Antibody Fv mutants against a cyanobacterial phosphatase family protein

The target was a low molecular weight phosphatase family protein from Cyanophyceae.

Target sequence: MKKVLFLCTGNYFRSRFAELLFNDLARKQGLEWEADSRGIALGRGIPTIGAISWFTIRKLQSQGVILPKTQRNPIQVNNEDFQTAEIIIAMNEAEHRPLMLKRFPEWVDKVEYWNIRDSHQGLPTIALRKLENNIIQLIERLASS

Starting Fv, numbered sequentially along each chain: VH: EVQLVQSGAEVKKPGESLKISCKGSGYTFTNYAIHWVRQAPGQRLEWMGSIQPYNGYTAYNQKFKDRFVFSLDTSVSTAYLQISSLKAEDTAVYYCARFDNLGFDYWGQGTTVTVSS VL: DIQMTQSPSSVSASVGDRVTITCSASQGIPGALNWYQQKPGKAPKLLIYHASTLESGVPSRFSGSGSGTDFTLTISSLQPEDFATYYCQYALHFPLTFGGGTKLEIK

A model of the two together, with the target as the first chain:
Amino acid sequence: MKKVLFLCTGNYFRSRFAELLFNDLARKQGLEWEADSRGIALGRGIPTIGAISWFTIRKLQSQGVILPKTQRNPIQVNNEDFQTAEIIIAMNEAEHRPLMLKRFPEWVDKVEYWNIRDSHQGLPTIALRKLENNIIQLIERLASS
Amino acid sequence: EVQLVQSGAEVKKPGESLKISCKGSGYTFTNYAIHWVRQAPGQRLEWMGSIQPYNGYTAYNQKFKDRFVFSLDTSVSTAYLQISSLKAEDTAVYYCARFDNLGFDYWGQGTTVTVSS
Amino acid sequence: DIQMTQSPSSVSASVGDRVTITCSASQGIPGALNWYQQKPGKAPKLLIYHASTLESGVPSRFSGSGSGTDFTLTISSLQPEDFATYYCQYALHFPLTFGGGTKLEIK
Repeated sequence: MKKVLFLCTGNYFRSRFAELLFNDLARKQGLEWEADSRGIALGRGIPTIGAISWFTIRKLQSQGVILPKTQRNPIQVNNEDFQTAEIIIAMNEAEHRPLMLKRFPEWVDKVEYWNIRDSHQGLPTIALRKLENNIIQLIERLASS
Repeated sequence: EVQLVQSGAEVKKPGESLKISCKGSGYTFTNYAIHWVRQAPGQRLEWMGSIQPYNGYTAYNQKFKDRFVFSLDTSVSTAYLQISSLKAEDTAVYYCARFDNLGFDYWGQGTTVTVSS
Repeated sequence: DIQMTQSPSSVSASVGDRVTITCSASQGIPGALNWYQQKPGKAPKLLIYHASTLESGVPSRFSGSGSGTDFTLTISSLQPEDFATYYCQYALHFPLTFGGGTKLEIK
């Protein structure tokens, strides 16, 4: 099973959506790929009321993704996570490249950077729609390999 | 079974302090935020704030940030609400509730606090 | 901060009646509204989340609707166990807030 690692700053909103949607689509298509997600810098975001964004859950449910009742907390990324991933994707280059350079300089240039802004820089629904499209394109890319 | 079991009723005098416990069982305690909700006699439910067991982060309703302190002991899956310098208006039922990222799906039985001179 | 206003504050009804309870938010919310039932001396019980989604084990006679600022809880045919106080709750960003409650009493 090959691994995709999705990264955002807090592992609460964007990277959680990417992980869960990717895994739903990959399993439905029988791909030999599995996603996980992590935060580059936990504790730098705004205070949250739970383990995962309400917007993430709502969007996934509206697409027919069946979610476990229990949702794990955000997880800080470590070197083992990077070493086990075949593909590493960070949600927003402007936000995440500086964090990667500061915290994980040996990995900064081994990451694919997308352009999915955090909720305070754009509307959550617009960000998730763009992210959904990117996940679909990634699935198509991996299925044709 | 998921349960939140709170400590028993308290009768106190003004100026004293108390600490209410809320013990979670039947689930992974650190996976869920614990919220505190107050209900004075005959009054509405009032959100007091929350604490996240996995990192200790707290958020307080502005009304309750002075004399009310949330804390944890994750080794025994227990959240605490400490109230200092008790006043008559602190007379209420205090609930803990588990947040499942959507709503408060399990609640403690409530702790009745009576503050009288 | 989001304020939640419930109406009516109380209602008298008979078994079998259809009852509608409303909840208004002080500004638009994206459907992050929950409904709770509370019986005397008991903790609240979650009925509905996301404005319209029933919690597991909640009878289908309960339904929720609404968007923006205006939300409704409906009980299509009252049962004896439905006489309680009902609260709406804003549940997206801090501070979370509850409505004032609607007491549903037997006529």

All structures and binding effects described here were computed, and none was measured.

Mutant 1. With heavy-chain Y32N/light-chain E55V in place, predicted binding was far weaker than for the starting design. Heavy-chain Tyr32, in CDR-H1, had hydrogen-bonded to target Thr70 and rested against it, while light-chain Glu55, in CDR-L2, had made no consistent contact. The mutant could not be placed reliably on the target, so its contacts were unknown. Losing the reach and surface of the tyrosine ring seemed the likelier cause, but neither change was tested alone. Both were dropped.

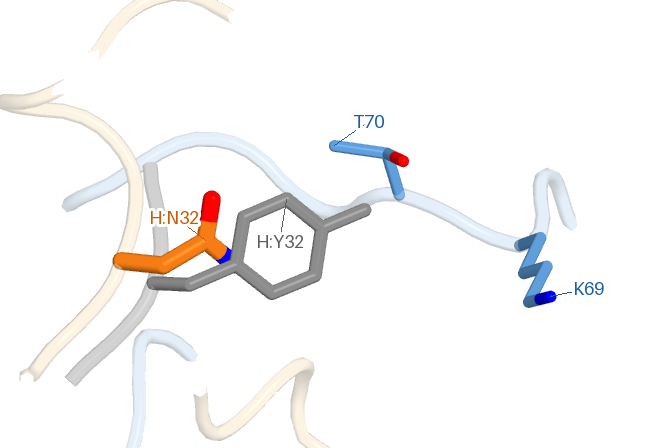
Heavy-chain Y32N near target Lys69 and Thr70, with the old side chain gray, the new one orange and target residues blue, as in all close-ups. Here and below, any dashes link polar atoms that lie close in one sampled model; the text goes by what most predictions agree on, which may be fewer bonds.

Mutant 2. The light-chain E55Q/A91I form was predicted to grip the target more tightly than the starting design. Gln55, like the glutamate before it, had no lasting contact. In CDR-L3, Ala91 had only grazed target Ile49, whereas Ile91 also reached Trp54. Heavy-chain His35 lost its hydrogen bond to the target Ile49 backbone. A larger nonpolar side chain plausibly suited the space between these hydrophobic target residues, but its contacts were light and the removal of charge at position 55 could also have mattered. Both changes were kept, making this the best design so far.

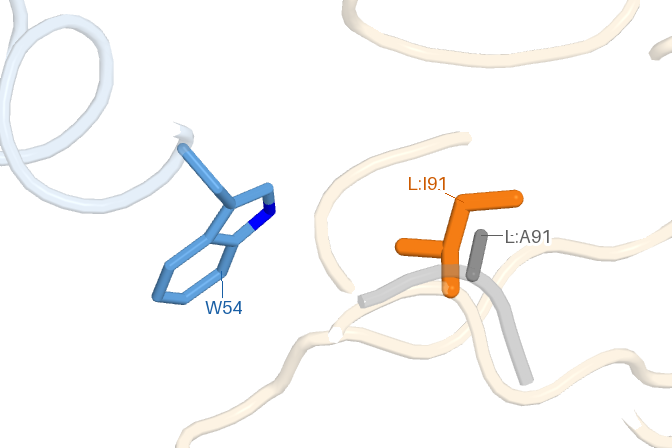
Light-chain A91I beside target Trp54.

Mutant 3. By the model's reckoning, the heavy-chain N101Y variant was a far weaker binder than the best design so far. Asn101, in CDR-H3, had hydrogen-bonded to the backbone of target Ala51 and lain against Ile52. With tyrosine there, no dependable binding arrangement emerged. A short amide can bond to a loop backbone at close range, and the bulky ring probably did not fit the same space. Asn101 stayed.

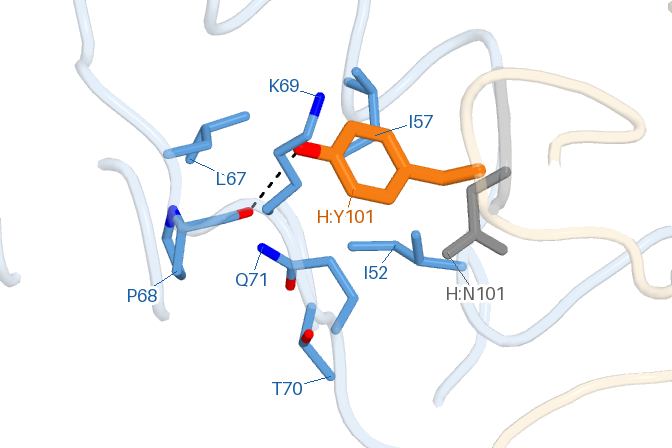
Heavy-chain N101Y among target Ile52, Ile57 and residues Leu67 to Gln71.

Mutant 4. Predicted binding after light-chain I91V was about the same as for the best design so far. Valine brushed target Ile49 and Trp54 just as isoleucine had. Both side chains are branched and nonpolar, and the extra carbon of isoleucine apparently added little. With no gain from the change, Ile91 was retained.

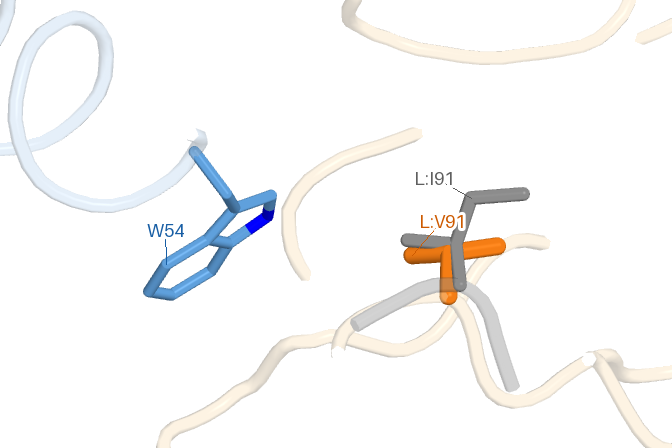
Light-chain I91V beside target Trp54.

Mutant 5. With heavy-chain N31T in place, computed binding was about level with the best design so far. Thr31, in CDR-H1, leaned on target Thr70 as Asn31 had. Elsewhere, heavy-chain Ala59 gained contact with target Pro47, and heavy-chain Asn101 with target Ile57, without clear benefit. Position 31 seemed to supply a simple surface contact that did not require an amide. The change was not kept.

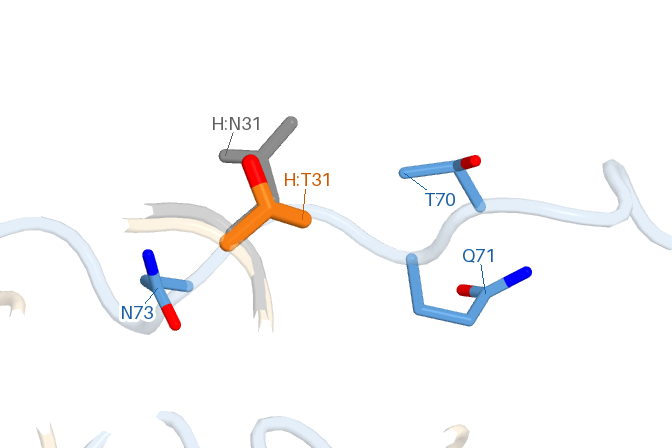
Heavy-chain N31T near target Thr70, Gln71 and Asn73.

Mutant 6. The heavy-chain N31D form was expected to hold the target about as tightly as the best design so far. Aspartate, close to asparagine in shape, preserved the contact with target Thr70. Heavy-chain Ala59 again met target Pro47, while heavy-chain Tyr54 lost touch with target Pro74. Together with the threonine result, this suggested that position 31 tolerated small polar side chains, even a negatively charged one. Asn31 remained.

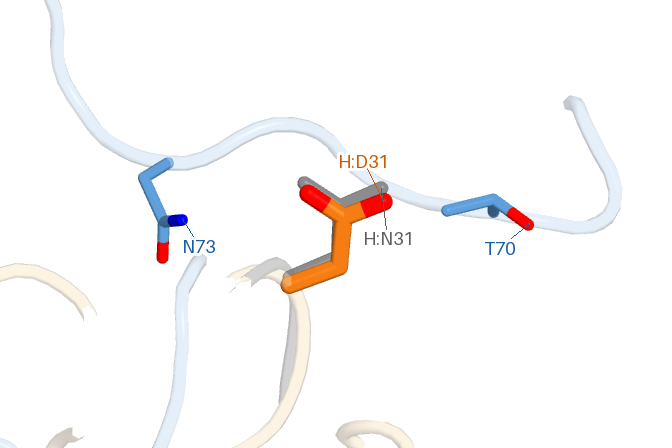
Heavy-chain N31D near target Thr70 and Asn73.

Mutant 7. The model rated the heavy-chain F99Q variant a much weaker binder than the best design so far. Phe99, in CDR-H3, had covered target Ile49 and Gly50, and the glutamine mutant had no trustworthy placement on the target. Glycine leaves the backbone open to a flat ring, and the neighboring isoleucine offers a hydrophobic surface. A flexible polar side chain was presumably a poor match for that patch. The change was discarded.

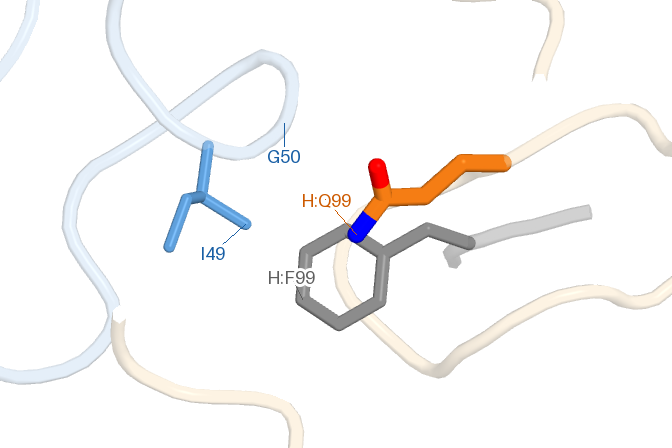
Heavy-chain F99Q beside target Ile49 and Gly50.

Mutant 8. Predicted binding after heavy-chain N101R was far weaker than for the best design so far. The complex could not be modelled with confidence, so nothing could be said about what replaced the contacts of Asn101 with target Ala51 and Ile52. Arginine can donate hydrogen bonds, but it is long and charged. Since tyrosine had fared similarly, limited room in this part of CDR-H3 was a reasonable inference. Asn101 was kept.

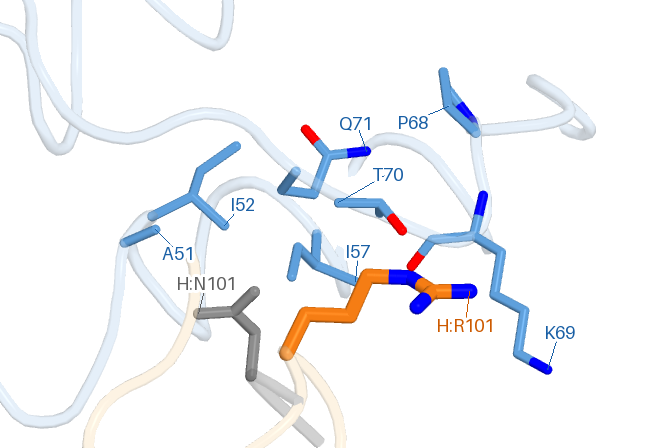
Heavy-chain N101R laid onto the earlier design's pose, near target Ala51, Ile52, Ile57 and residues Pro68 to Gln71.

Mutant 9. With heavy-chain Y57Q in place, modelled binding was stronger than for the best design so far. Tyr57, in CDR-H2, had rested on target Gly45. Gln57 instead lay against target Pro47 and hydrogen-bonded to the Thr48 backbone. Heavy-chain His35 recovered its bond to the target Ile49 backbone, and heavy-chain Ala59 also contacted Pro47. The flexible amide seemed to suit the exposed backbone of this loop better than the ring had. Gln57 was carried forward in the new best design so far.

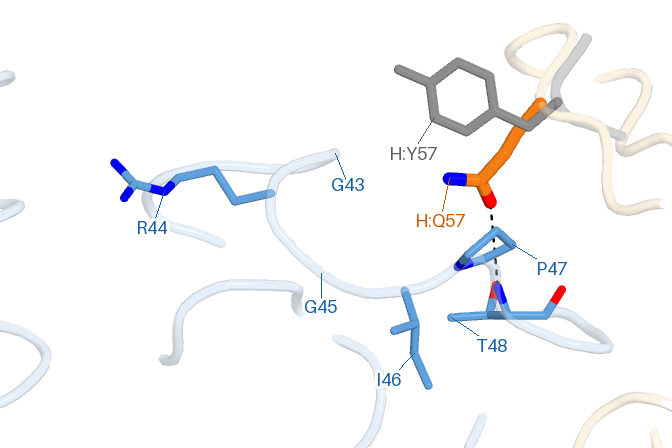
Heavy-chain Y57Q along the target stretch from Gly43 to Thr48.

Mutant 10. The heavy-chain T30I/Y54Q form was predicted to grip the target far less tightly than the best design so far. In CDR-H1, Ile30 kept the hydrogen bond that Thr30 had made to target Asn73 through its own backbone. In CDR-H2, Tyr54 had stacked against target Asn73 and Pro74, whereas Gln54 touched and hydrogen-bonded to Asn73 but no longer reached Pro74. Heavy-chain His35 lost its bond to the target Ile49 backbone, and heavy-chain Gln52 lost one to the Thr48 side chain. The new hydrogen bond apparently could not offset these losses, though the effect could not be assigned to either change. Neither was kept.

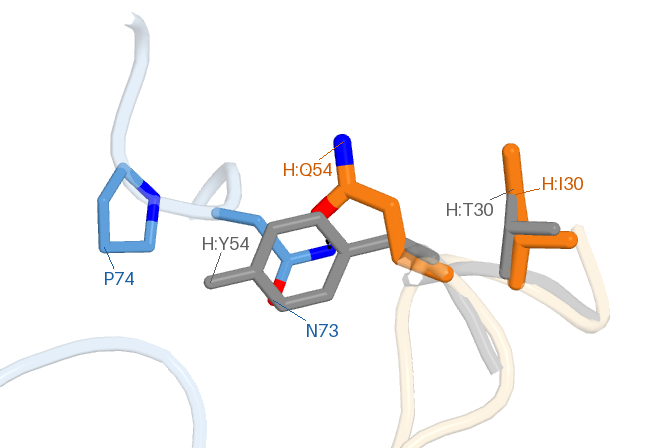
Heavy-chain T30I/Y54Q near target Asn73 and Pro74.

Mutant 11. By the model's estimate, the light-chain I91G variant was a weaker binder than the best design so far. Gly91 still grazed target Ile49 but lost the light contact that Ile91 had with Trp54. New contacts from heavy-chain Leu102 to target Trp54 and a hydrogen bond from light-chain His50 to target Arg58 did not compensate. Given that valine had been tolerated, removing the side chain may have left a gap or loosened CDR-L3. Ile91 stayed.

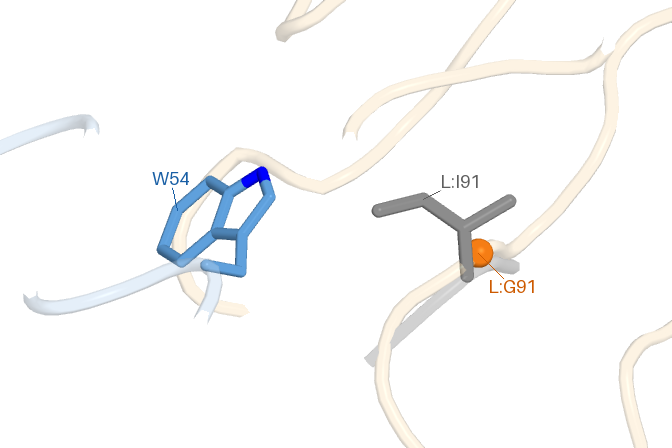
Light-chain I91G beside target Trp54.

Mutant 12. Computed binding after heavy-chain A33V/light-chain L92W was weaker than for the best design so far. In CDR-H1, Val33 pressed against target Ile49 and Gly50, where Ala33 had only skimmed Ile49. In CDR-L3, Leu92 had contacted target Trp54 and Phe55. Trp92 kept Phe55 and reached His120 and Pro124, but left Trp54. Heavy-chain Tyr32 no longer rested against target Thr70, and heavy-chain Gln52 and Gln57 lost their bonds to the target backbone at Gly50 and Thr48, respectively. The added bulk may have shifted the Fv, but the two changes were not separated. Both were dropped.

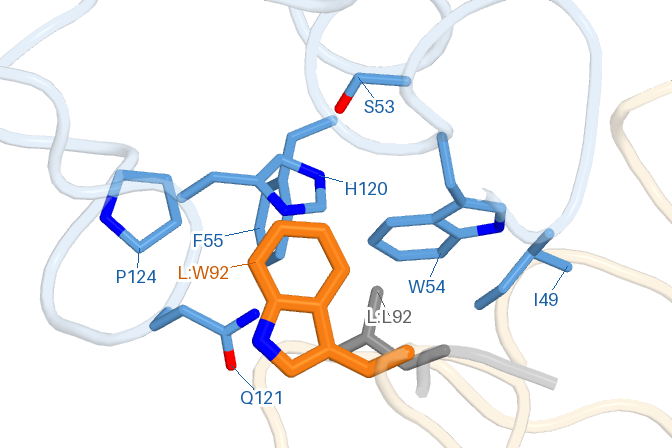
Light-chain L92W near target Trp54, Phe55, His120 and Pro124.

Mutant 13. With light-chain P30Y in place, predicted binding was stronger than for the best design so far. Tyr30, in CDR-L1, met the same helical target residues as Pro30 had, Trp54 and Phe55, so the identity of its partners did not explain the gain. A broad aromatic ring may have covered these aromatic side chains more fully than proline could. The change was kept, and this mutant became the best design so far.

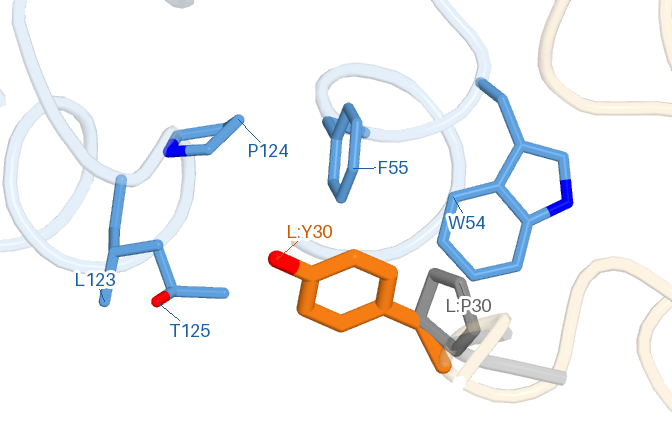
Light-chain P30Y near target Trp54, Phe55, Leu123, Pro124 and Thr125.

Mutant 14. The heavy-chain N101A form was expected to grip the target less tightly than the best design so far. Alanine gave up the hydrogen bond to the target Ala51 backbone and only just reached Ile52. Heavy-chain Gln57 lost its bond to target Thr48 and heavy-chain Leu102 its contact with target Ile57, although heavy-chain His35 settled against target Ile49. The predicted loss was smaller than with tyrosine or arginine, suggesting that alanine fitted the space but could not replace the amide. The change was not adopted.

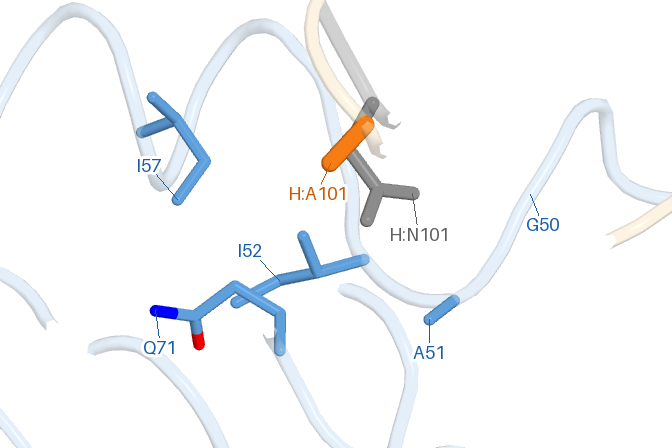
Heavy-chain N101A near target Gly50, Ala51, Ile52, Ile57 and Gln71.

The best design overall was mutant 13, which carried heavy-chain Y57Q and light-chain P30Y/E55Q/A91I. It was predicted to bind far more strongly than the starting design, with a confidently modelled interface.

Final sequence: VH: EVQLVQSGAEVKKPGESLKISCKGSGYTFTNYAIHWVRQAPGQRLEWMGSIQPYNGQTAYNQKFKDRFVFSLDTSVSTAYLQISSLKAEDTAVYYCARFDNLGFDYWGQGTTVTVSS VL: DIQMTQSPSSVSASVGDRVTITCSASQGIYGALNWYQQKPGKAPKLLIYHASTLQSGVPSRFSGSGSGTDFTLTISSLQPEDFATYYCQYILHFPLTFGGGTKLEIK

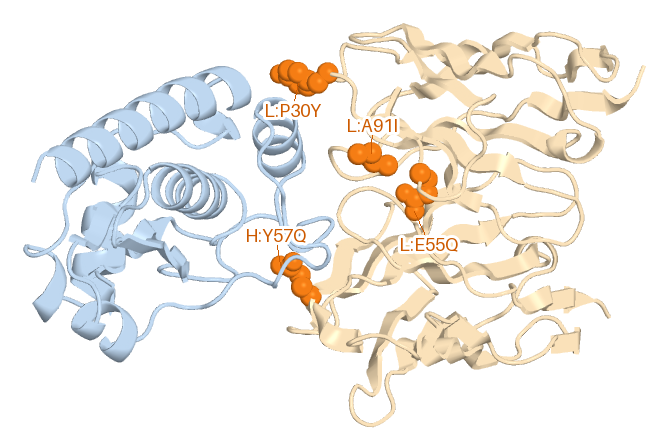
The whole final complex, with the target pale blue, the binder pale orange and the side chains that differ from the start as orange spheres.

The predictions favored compact or flexible hydrogen-bonding side chains along the target loop from Pro47 to Ile52. Heavy-chain His35, Gln52, Gln57 and Asn101 bonded to its backbone, while heavy-chain Phe99 and light-chain Phe94 and Leu96 supplied nonpolar cover around Ile49. Against the helix bearing target Trp54 and Phe55, they favored tyrosine at light-chain 30 and isoleucine or valine at light-chain 91, alongside light-chain Ala32, His50 and Leu92. Near target Thr70, Asn73 and Pro74, they supported keeping heavy-chain Tyr32 and Tyr54, although each was replaced only together with another change. Heavy-chain position 31 accepted asparagine, threonine or aspartate.

The predictions argued most strongly against large side chains at heavy-chain 101 and glutamine in place of heavy-chain Phe99. They also disfavored alanine at heavy-chain 101, glycine at light-chain 91, and enlarging heavy-chain 33 and light-chain 92 together.